# Reading the interface of a helical minibinder

We start with a 93-residue minibinder that rests its first and third helices against a bacterial DUF5615 domain-containing protein.

Target: MRFLIDAQLPIRLARLLREFGYDTIHTRELPAQNKTPDSTINLISLQDKRIVITKDSDFVNSFLASQKPYKLLLISTGNIKNSDLEALFVANLGAMVKLLDQHSYIEVSRDSITVHC

Starting binder: NEDETPDERRRRKRKLRKTKRLAKELKARYERLKREHRERYEREKREYEAHQARMRAGGGGSGARVRRHLFHRKMKLMERVYRRLLRFIRRNQ

Computed backbone of the complex, before any changes:
């Protein structure tokens, strides 16, 4: 299972997921870094079968309309400390991965994981 | 509107064009999925009726029920998103 983390989320999250054994890249690691357009993120997601992790609901629009990206993990926590976000992932990563094996769009808040599709 | 800089206007117009494209694509996909679901339902109904003479016990099972539930949830989500896109378009024209 492979991930692509959007620029709005910390690169430390990519390191965390790699420590758990998941092939993960962050948008800052791409040639255009934080200037990478959403269309390029979606292309990489489809080509490499990378689940996009993002706070940007614009990806929801393209997911439903155009089936881009490959799969979507939407973060809807609001403002959150990096340490709290990492703790959220540590506590829930097993559940997230299990759901993303069977589903294509999930949403993660501070309190819940919602399966949309 | 009167306080909008030329750069802000260009960004707004770009986002408006993107949103119109996505709304059109979403509507087209929604209608396609609805048609495909109806066709699948009709095919499955015909197959079930053809099997009636041979069948001892019933059809569909838990898989079909789960698929129908997930389909309806996806369609409702697409409807909500479509309404949001239309609201954005209306506000920004």
């Amino acid at each position: 299972m492979r991930f692509l983390i959007d620029a709005q989320l910390p690169i430390r999250l990519a390191r965390l997921l790699r420590e758990f054994g998941y092939d993960t890249i962050h948008t800052r690691e791409l040639p255009a870094q934080n200037k990478t357009p959403d269309s390029t993120i979606n292309l990489i997601s489809l080509q490499d079968k990378r689940i996009v992790i993002t706070k940007d609901s614009d990806f929801v629009n393209s997911f439903l309309a155009s089936q881009k990206p490959y799969k979507l993990l939407l973060i809807s926590t609001g403002n959150i400390k990096n340490s709290d976000l990492e703790a959220l992932f540590v506590a829930n990563l097993g559940a997230m991965v299990k759901l993303l094996d069977q589903h294509s769009y999930i949403e993660v808040s501070r309190d819940s994981i919602t399966v949309h599709c | 509107n009167e306080d909008e800089t030329p750069d802000e206007r260009r960004r707004r117009k770009r986002k408006l064009r993107k949103t119109k494209r996505l709304a059109k694509e979403l509507k087209a996909r929604y209608e396609r999925l609805k048609r495909e679901h109806r066709e699948r339902y009709e095919r499955e109904k015909r197959e079930y009726e053809a099997h009636q003479a041979r069948m001892r016990a019933g059809g569909g099972g838990s898989g079909a029920r789960v698929r129908r539930h997930l389909f309806h949830r996806k369609m409702k989500l697409m409807e909500r998103v479509y309404r949001r896109l239309l609201r954005f378009i209306r506000r920004n024209q």

Every structure here is modeled, so read each effect on binding as a prediction, not a measurement.

From binder helix 1, K18 forms a salt bridge with target D38, while L22, E25, L26 and R29 line the target between S62 and Q67. From helix 3, R73 hydrogen-bonds to the backbone of target V115, and L77, M78 and V81 gather around target L64.

We compare each variant with the reference, the best design so far. Mutations always belong to the binder.

## 1. L22H+R73L+V81S

L22 lies against target S62, R73 bonds to target V115, and V81 touches target L64. The variant is far inferior by the score, with no reliable placement on the target. Losing nonpolar packing and a hydrogen bond together is a plausible cause.

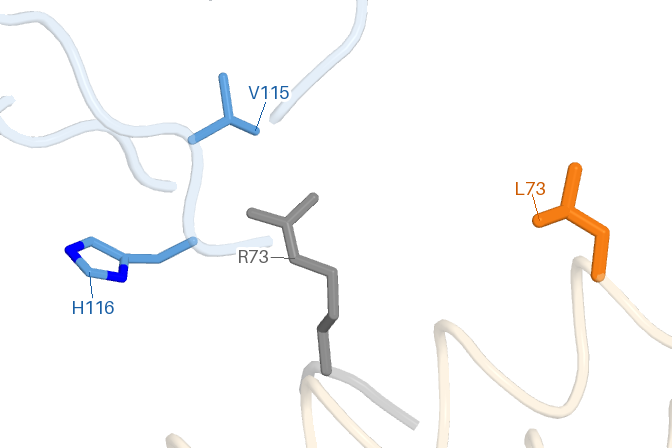
R73L overlaid on the reference pose near target V115 and H116, with the old side chain gray, the new one orange and target residues blue. Only one of the repeated predictions is pictured each time, with dashes for its possible hydrogen bonds; the text counts only contacts that most of the models share.

## 2. L22V+L77A+L85P

L22 meets target S62, L77 nestles among target L64, Y105 and H116, and L85 grazes target N61. By the score, this combination is far inferior, and its pose is uncertain. Alanine probably leaves a gap, while proline may disrupt helix 3.

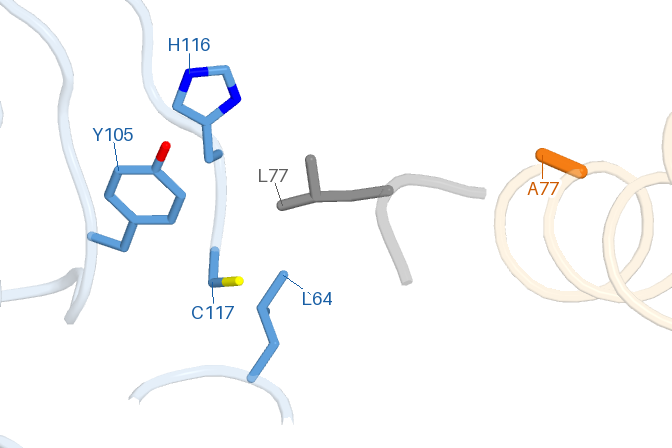
L77A overlaid on the reference pose near target L64, Y105 and H116.

## 3. L22I+E25K

L22 contacts target S62, and E25 hydrogen-bonds to target S66. This variant is superior by the score and becomes the reference.

I22 now leans on target N61, K25 only brushes target A65 and S66, and binder R29 loses its hydrogen bond to target Q67. These contacts don't readily explain the gain.

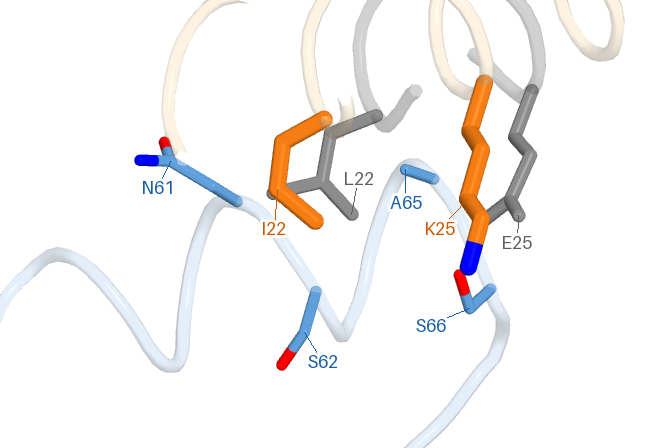
L22I+E25K beside target N61, S62, A65 and S66.

## 4. K25Q+F88Y

K25 skims target A65 and S66, while F88 has no steady partner. The score is essentially level, so the reference stays. Q25 makes the same light contact and Y88 remains unengaged, suggesting that position 25 doesn't require a positive charge.

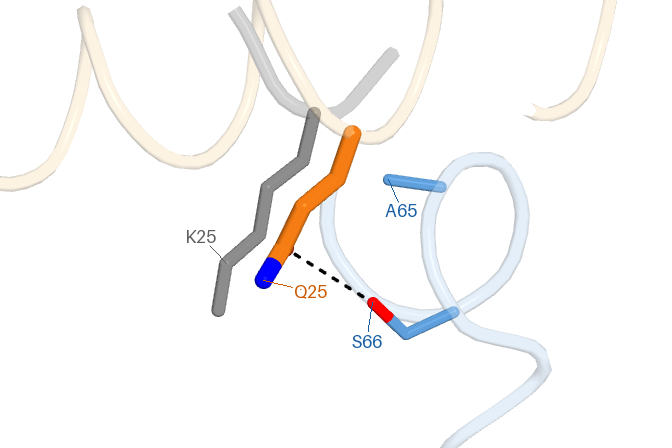
K25Q beside target A65 and S66.

## 5. K15Y+R29V+M78V

K15 has no steady contact here. R29 bonds to the backbone of target L64 and rests on target Q67, while M78 touches that same leucine. The result is far inferior by the score, with no dependable pose. Valine's short side chain cannot replace the hydrogen bond and may also lack methionine's reach.

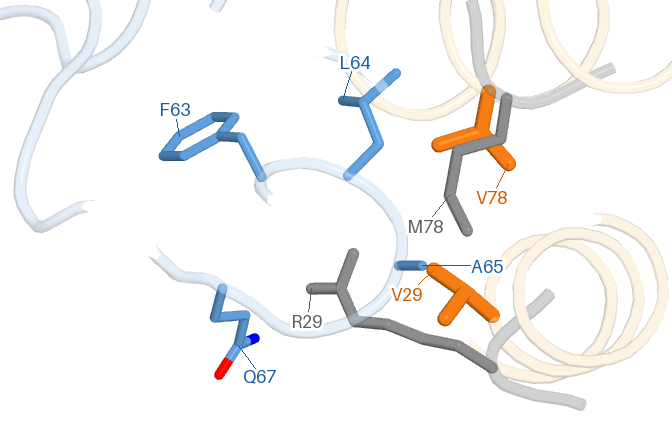
R29V+M78V near target L64, A65 and Q67.

## 6. L26V+R84Y

L26 covers target L64 and A65, and R84 just reaches target N61. This pair proves far inferior by the score, and its placement is unresolved. Valine may underfill the site and favors helices less than leucine, though the bulky tyrosine could also contribute.

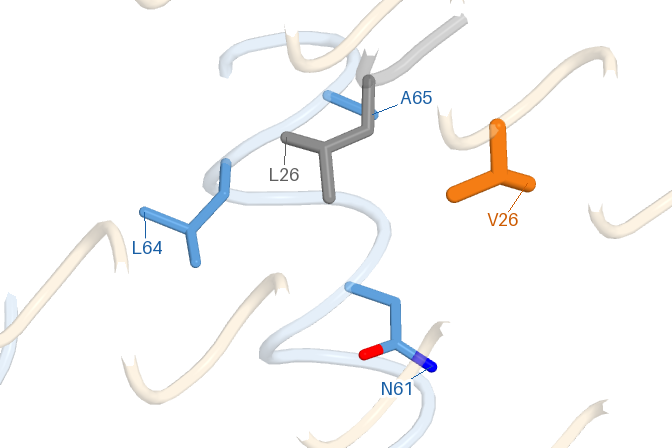
L26V overlaid on the reference pose near target N61, L64 and A65.

## 7. R29M+R73I

Both arginines hydrogen-bond to the target backbone, R29 at L64 and R73 at V115. The score rates the variant far inferior, and no convincing pose emerges. Neither new side chain can donate a hydrogen bond, so each helix probably loses an anchor.

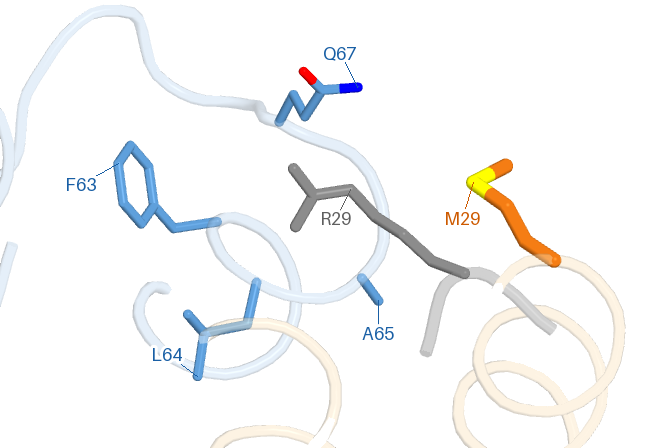
R29M overlaid on the reference pose near target L64 and Q67.

## 8. R65P+L85M

R65 sits in a binder loop without a steady partner, and L85 grazes target N61. The pair is superior by the score, and we carry both forward.

M85 settles against target N61, while P65 makes no lasting contact. The longer, flexible methionine may close a gap, or proline may stiffen the loop; we cannot separate the two.

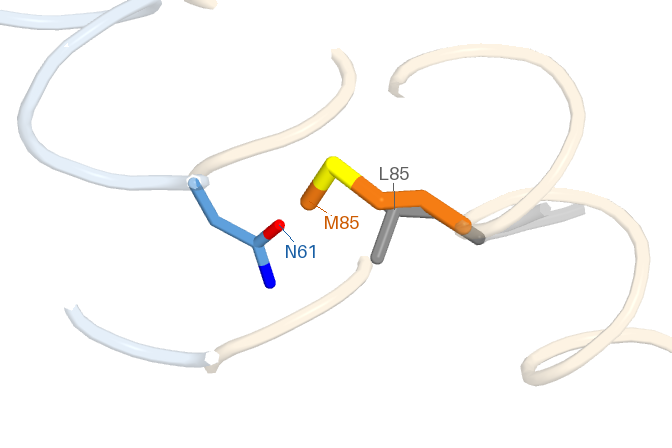
L85M beside target N61.

## 9. K25E+V66D

K25 brushes target A65 and S66, and V66, in the loop, rests on target H103 and V115. Here the outcome is far inferior by the score, without a trustworthy pose. The starting design docked with E25, so suspicion falls more on placing a charged aspartate against the target's nonpolar valine.

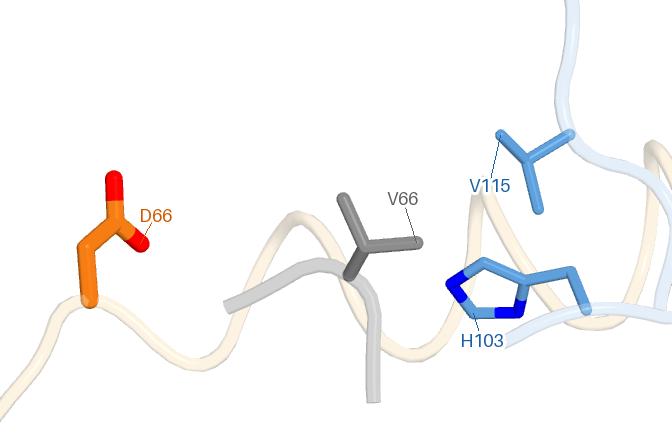
V66D overlaid on the reference pose near target H103 and V115.

## 10. R29K+R67P

In this reference, R29 bonds to both target Q67 and the target L64 backbone, while R67 skims target Q102 and H103. The variant is far inferior by the score and cannot be placed reliably. Lysine keeps the charge but may miss arginine's bonding geometry, and proline could distort the loop.

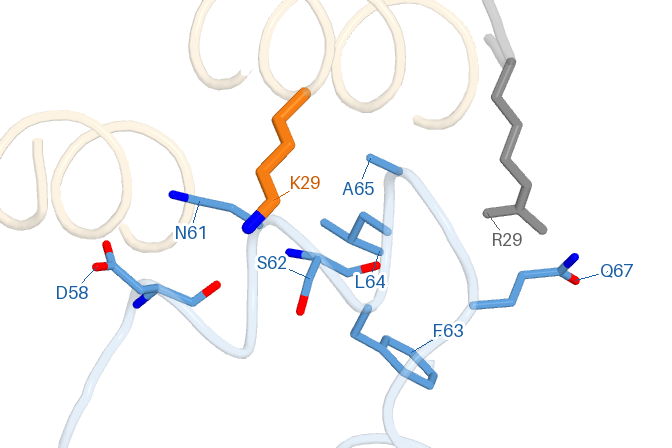
R29K overlaid on the reference pose near target L64, A65 and Q67.

## 11. R29L+V66N

R29 holds target L64 and Q67, and V66 lies on target H103 and V115. By the score this is far inferior, with the pose in doubt. A hydrogen-bonding position turns nonpolar and a packing position turns polar, and either mismatch could be responsible.

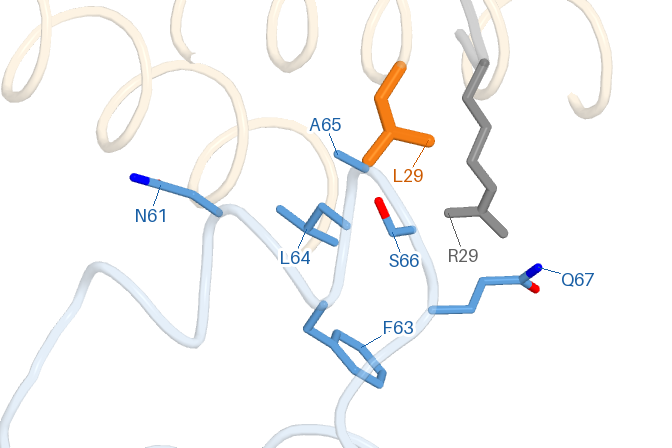
R29L overlaid on the reference pose near target L64, A65 and Q67.

## 12. K25Y+R67E

Both old contacts are light: K25 with target A65 and S66, R67 with target Q102 and H103. The variant comes out far inferior by the score.

Y25 keeps its glancing contact, and E67 has no steady partner. Such small changes don't explain the drop, although reversing a charge in the loop may matter.

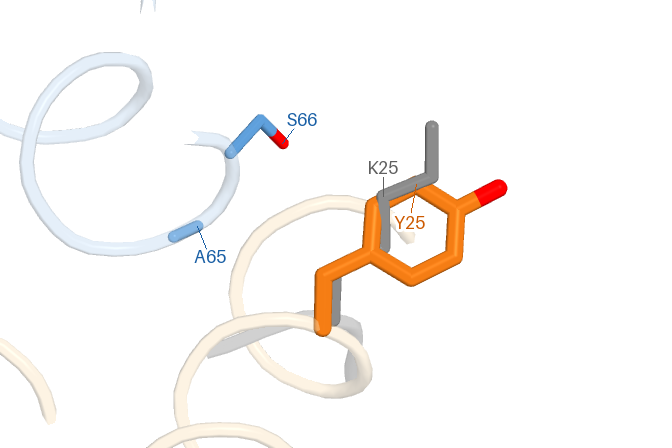
K25Y beside target A65 and S66.

## 13. I22L+R67T+H72Y

I22 leans on target N61, R67 skims target Q102 and H103, and H72 has no steady contact. Superior by the score, this variant becomes the reference.

L22 spreads across target N61, S62 and A65, T67 tucks against target H103, and Y72 stays unengaged. Binder K25 also gains packing with target A65, and binder L70 with target V115 and H116. A closer fit along both helices seems likely, but no single mutation can take the credit.

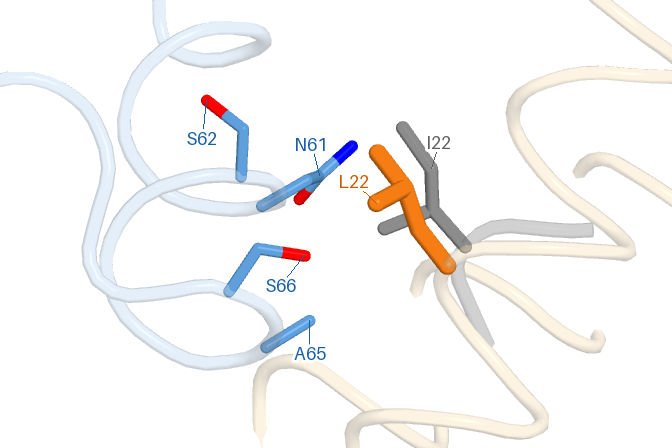
I22L beside target N61, S62 and A65.

## 14. K15R+K74Q

K15 now forms a salt bridge with target D58, and K74 lies against target C117. The two designs are comparable by the score, and we keep the reference.

Both contacts survive, though binder T67 loses its packing with target H103. Arginine presumably supplies the same charge, and glutamine a similar packing surface.

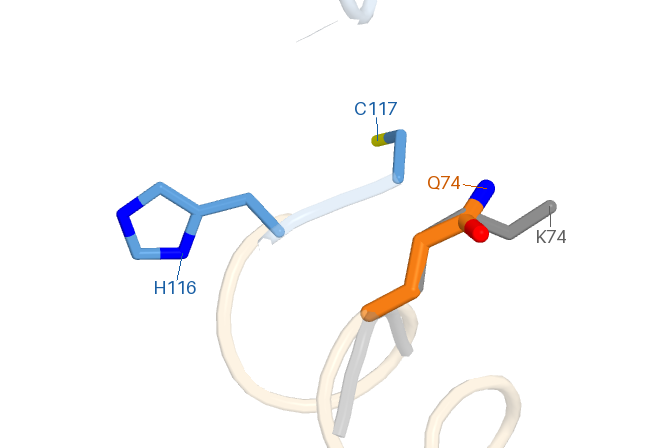
K74Q beside target H116 and C117.

## 15. M78G+M85R

M78 touches target L64, and M85 touches target N61. Replacing them gives a design far inferior by the score, with no credible pose. Glycine removes the side chain and may loosen the helix, while arginine may fit poorly where methionine sat.

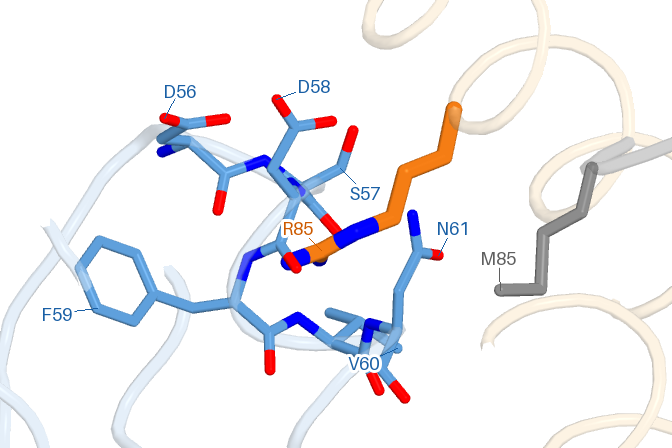
M85R overlaid on the reference pose near target S57, D58 and N61.

## 16. L26M+V81L

L26 covers target L64 and A65, and V81 meets target N61 and L64. The variant is far inferior by the score.

M26 adds a contact with target N61, but L81 only grazes target V60, N61 and L64. The binder also loses K15's salt bridge, L22's contact with target A65 and L77's with target Y105. The longer side chains may push the helices out of position.

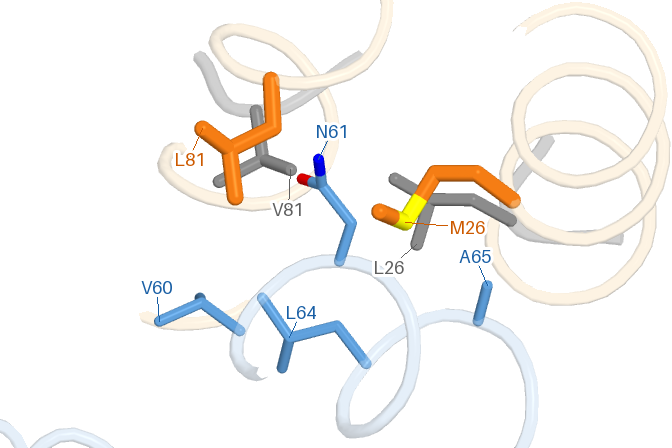
L26M+V81L beside target V60, N61, L64 and A65.

## 17. M78Y+R84K

M78 rests on target L64, and R84 hydrogen-bonds to target N61. The score is about even, so neither mutation is kept.

Y78 retains the packing and bonds to the backbone of target L64, while K84 merely brushes target S57. Binder K18 loses its salt bridge and R29 its backbone bond. Gains and losses may roughly cancel.

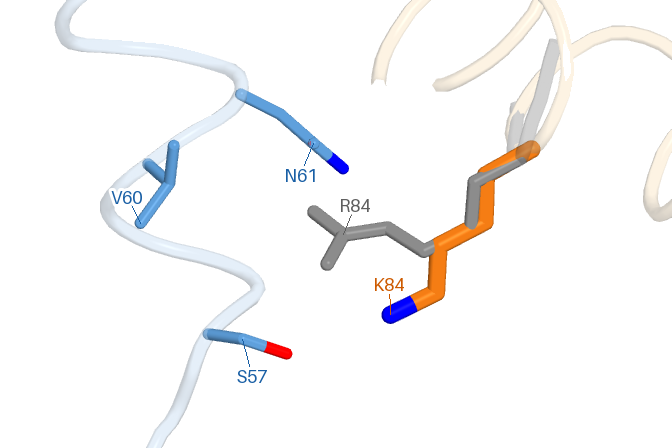
R84K beside target S57, V60 and N61.

## What this target wants

The best design is variant 13, far superior to the start by the score and with a confidently predicted interface. It carries E25K+R65P+R67T+H72Y+L85M, with leucine restored at position 22.

Final binder: NEDETPDERRRRKRKLRKTKRLAKKLKARYERLKREHRERYEREKREYEAHQARMRAGGGGSGAPVTRHLFYRKMKLMERVYRRMLRFIRRNQ

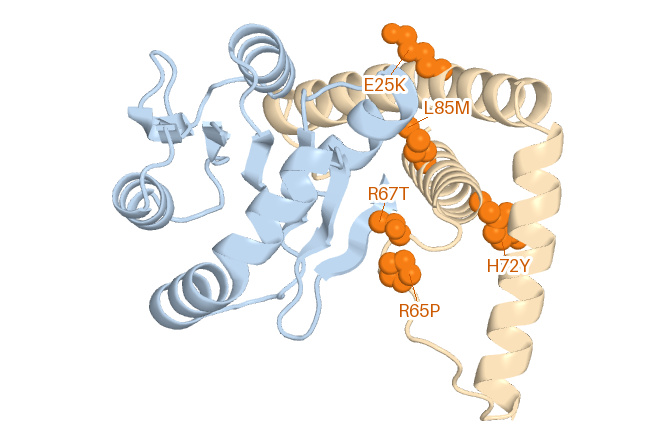
The final complex, with the target pale blue, the binder pale orange and side chains that differ from the start as orange spheres.

The predictions favor closely fitted nonpolar side chains around the target helix from N61 to A65: binder L22, L26, L77, M78, V81 and M85. Shape seems to matter, since even the conservative pair at 26 and 81 fares badly, although tyrosine appears acceptable at 78. Binder V66, T67 and L70 cover a second patch at target H103, V115 and H116.

Around this packing, the favored design has arginines at 29 and 73 bonding to the target backbone, and positive residues at 15 and 18 facing target D58 and D38. Binder positions 25 and 74 appear to accept glutamine.

The predictions discourage shrinking or polarizing the core, replacing those arginines, adding acidic residues at 66 or 67, and putting glycine or proline into helix 3. Each warning rests on combined mutations, so the blame on any one position remains an inference.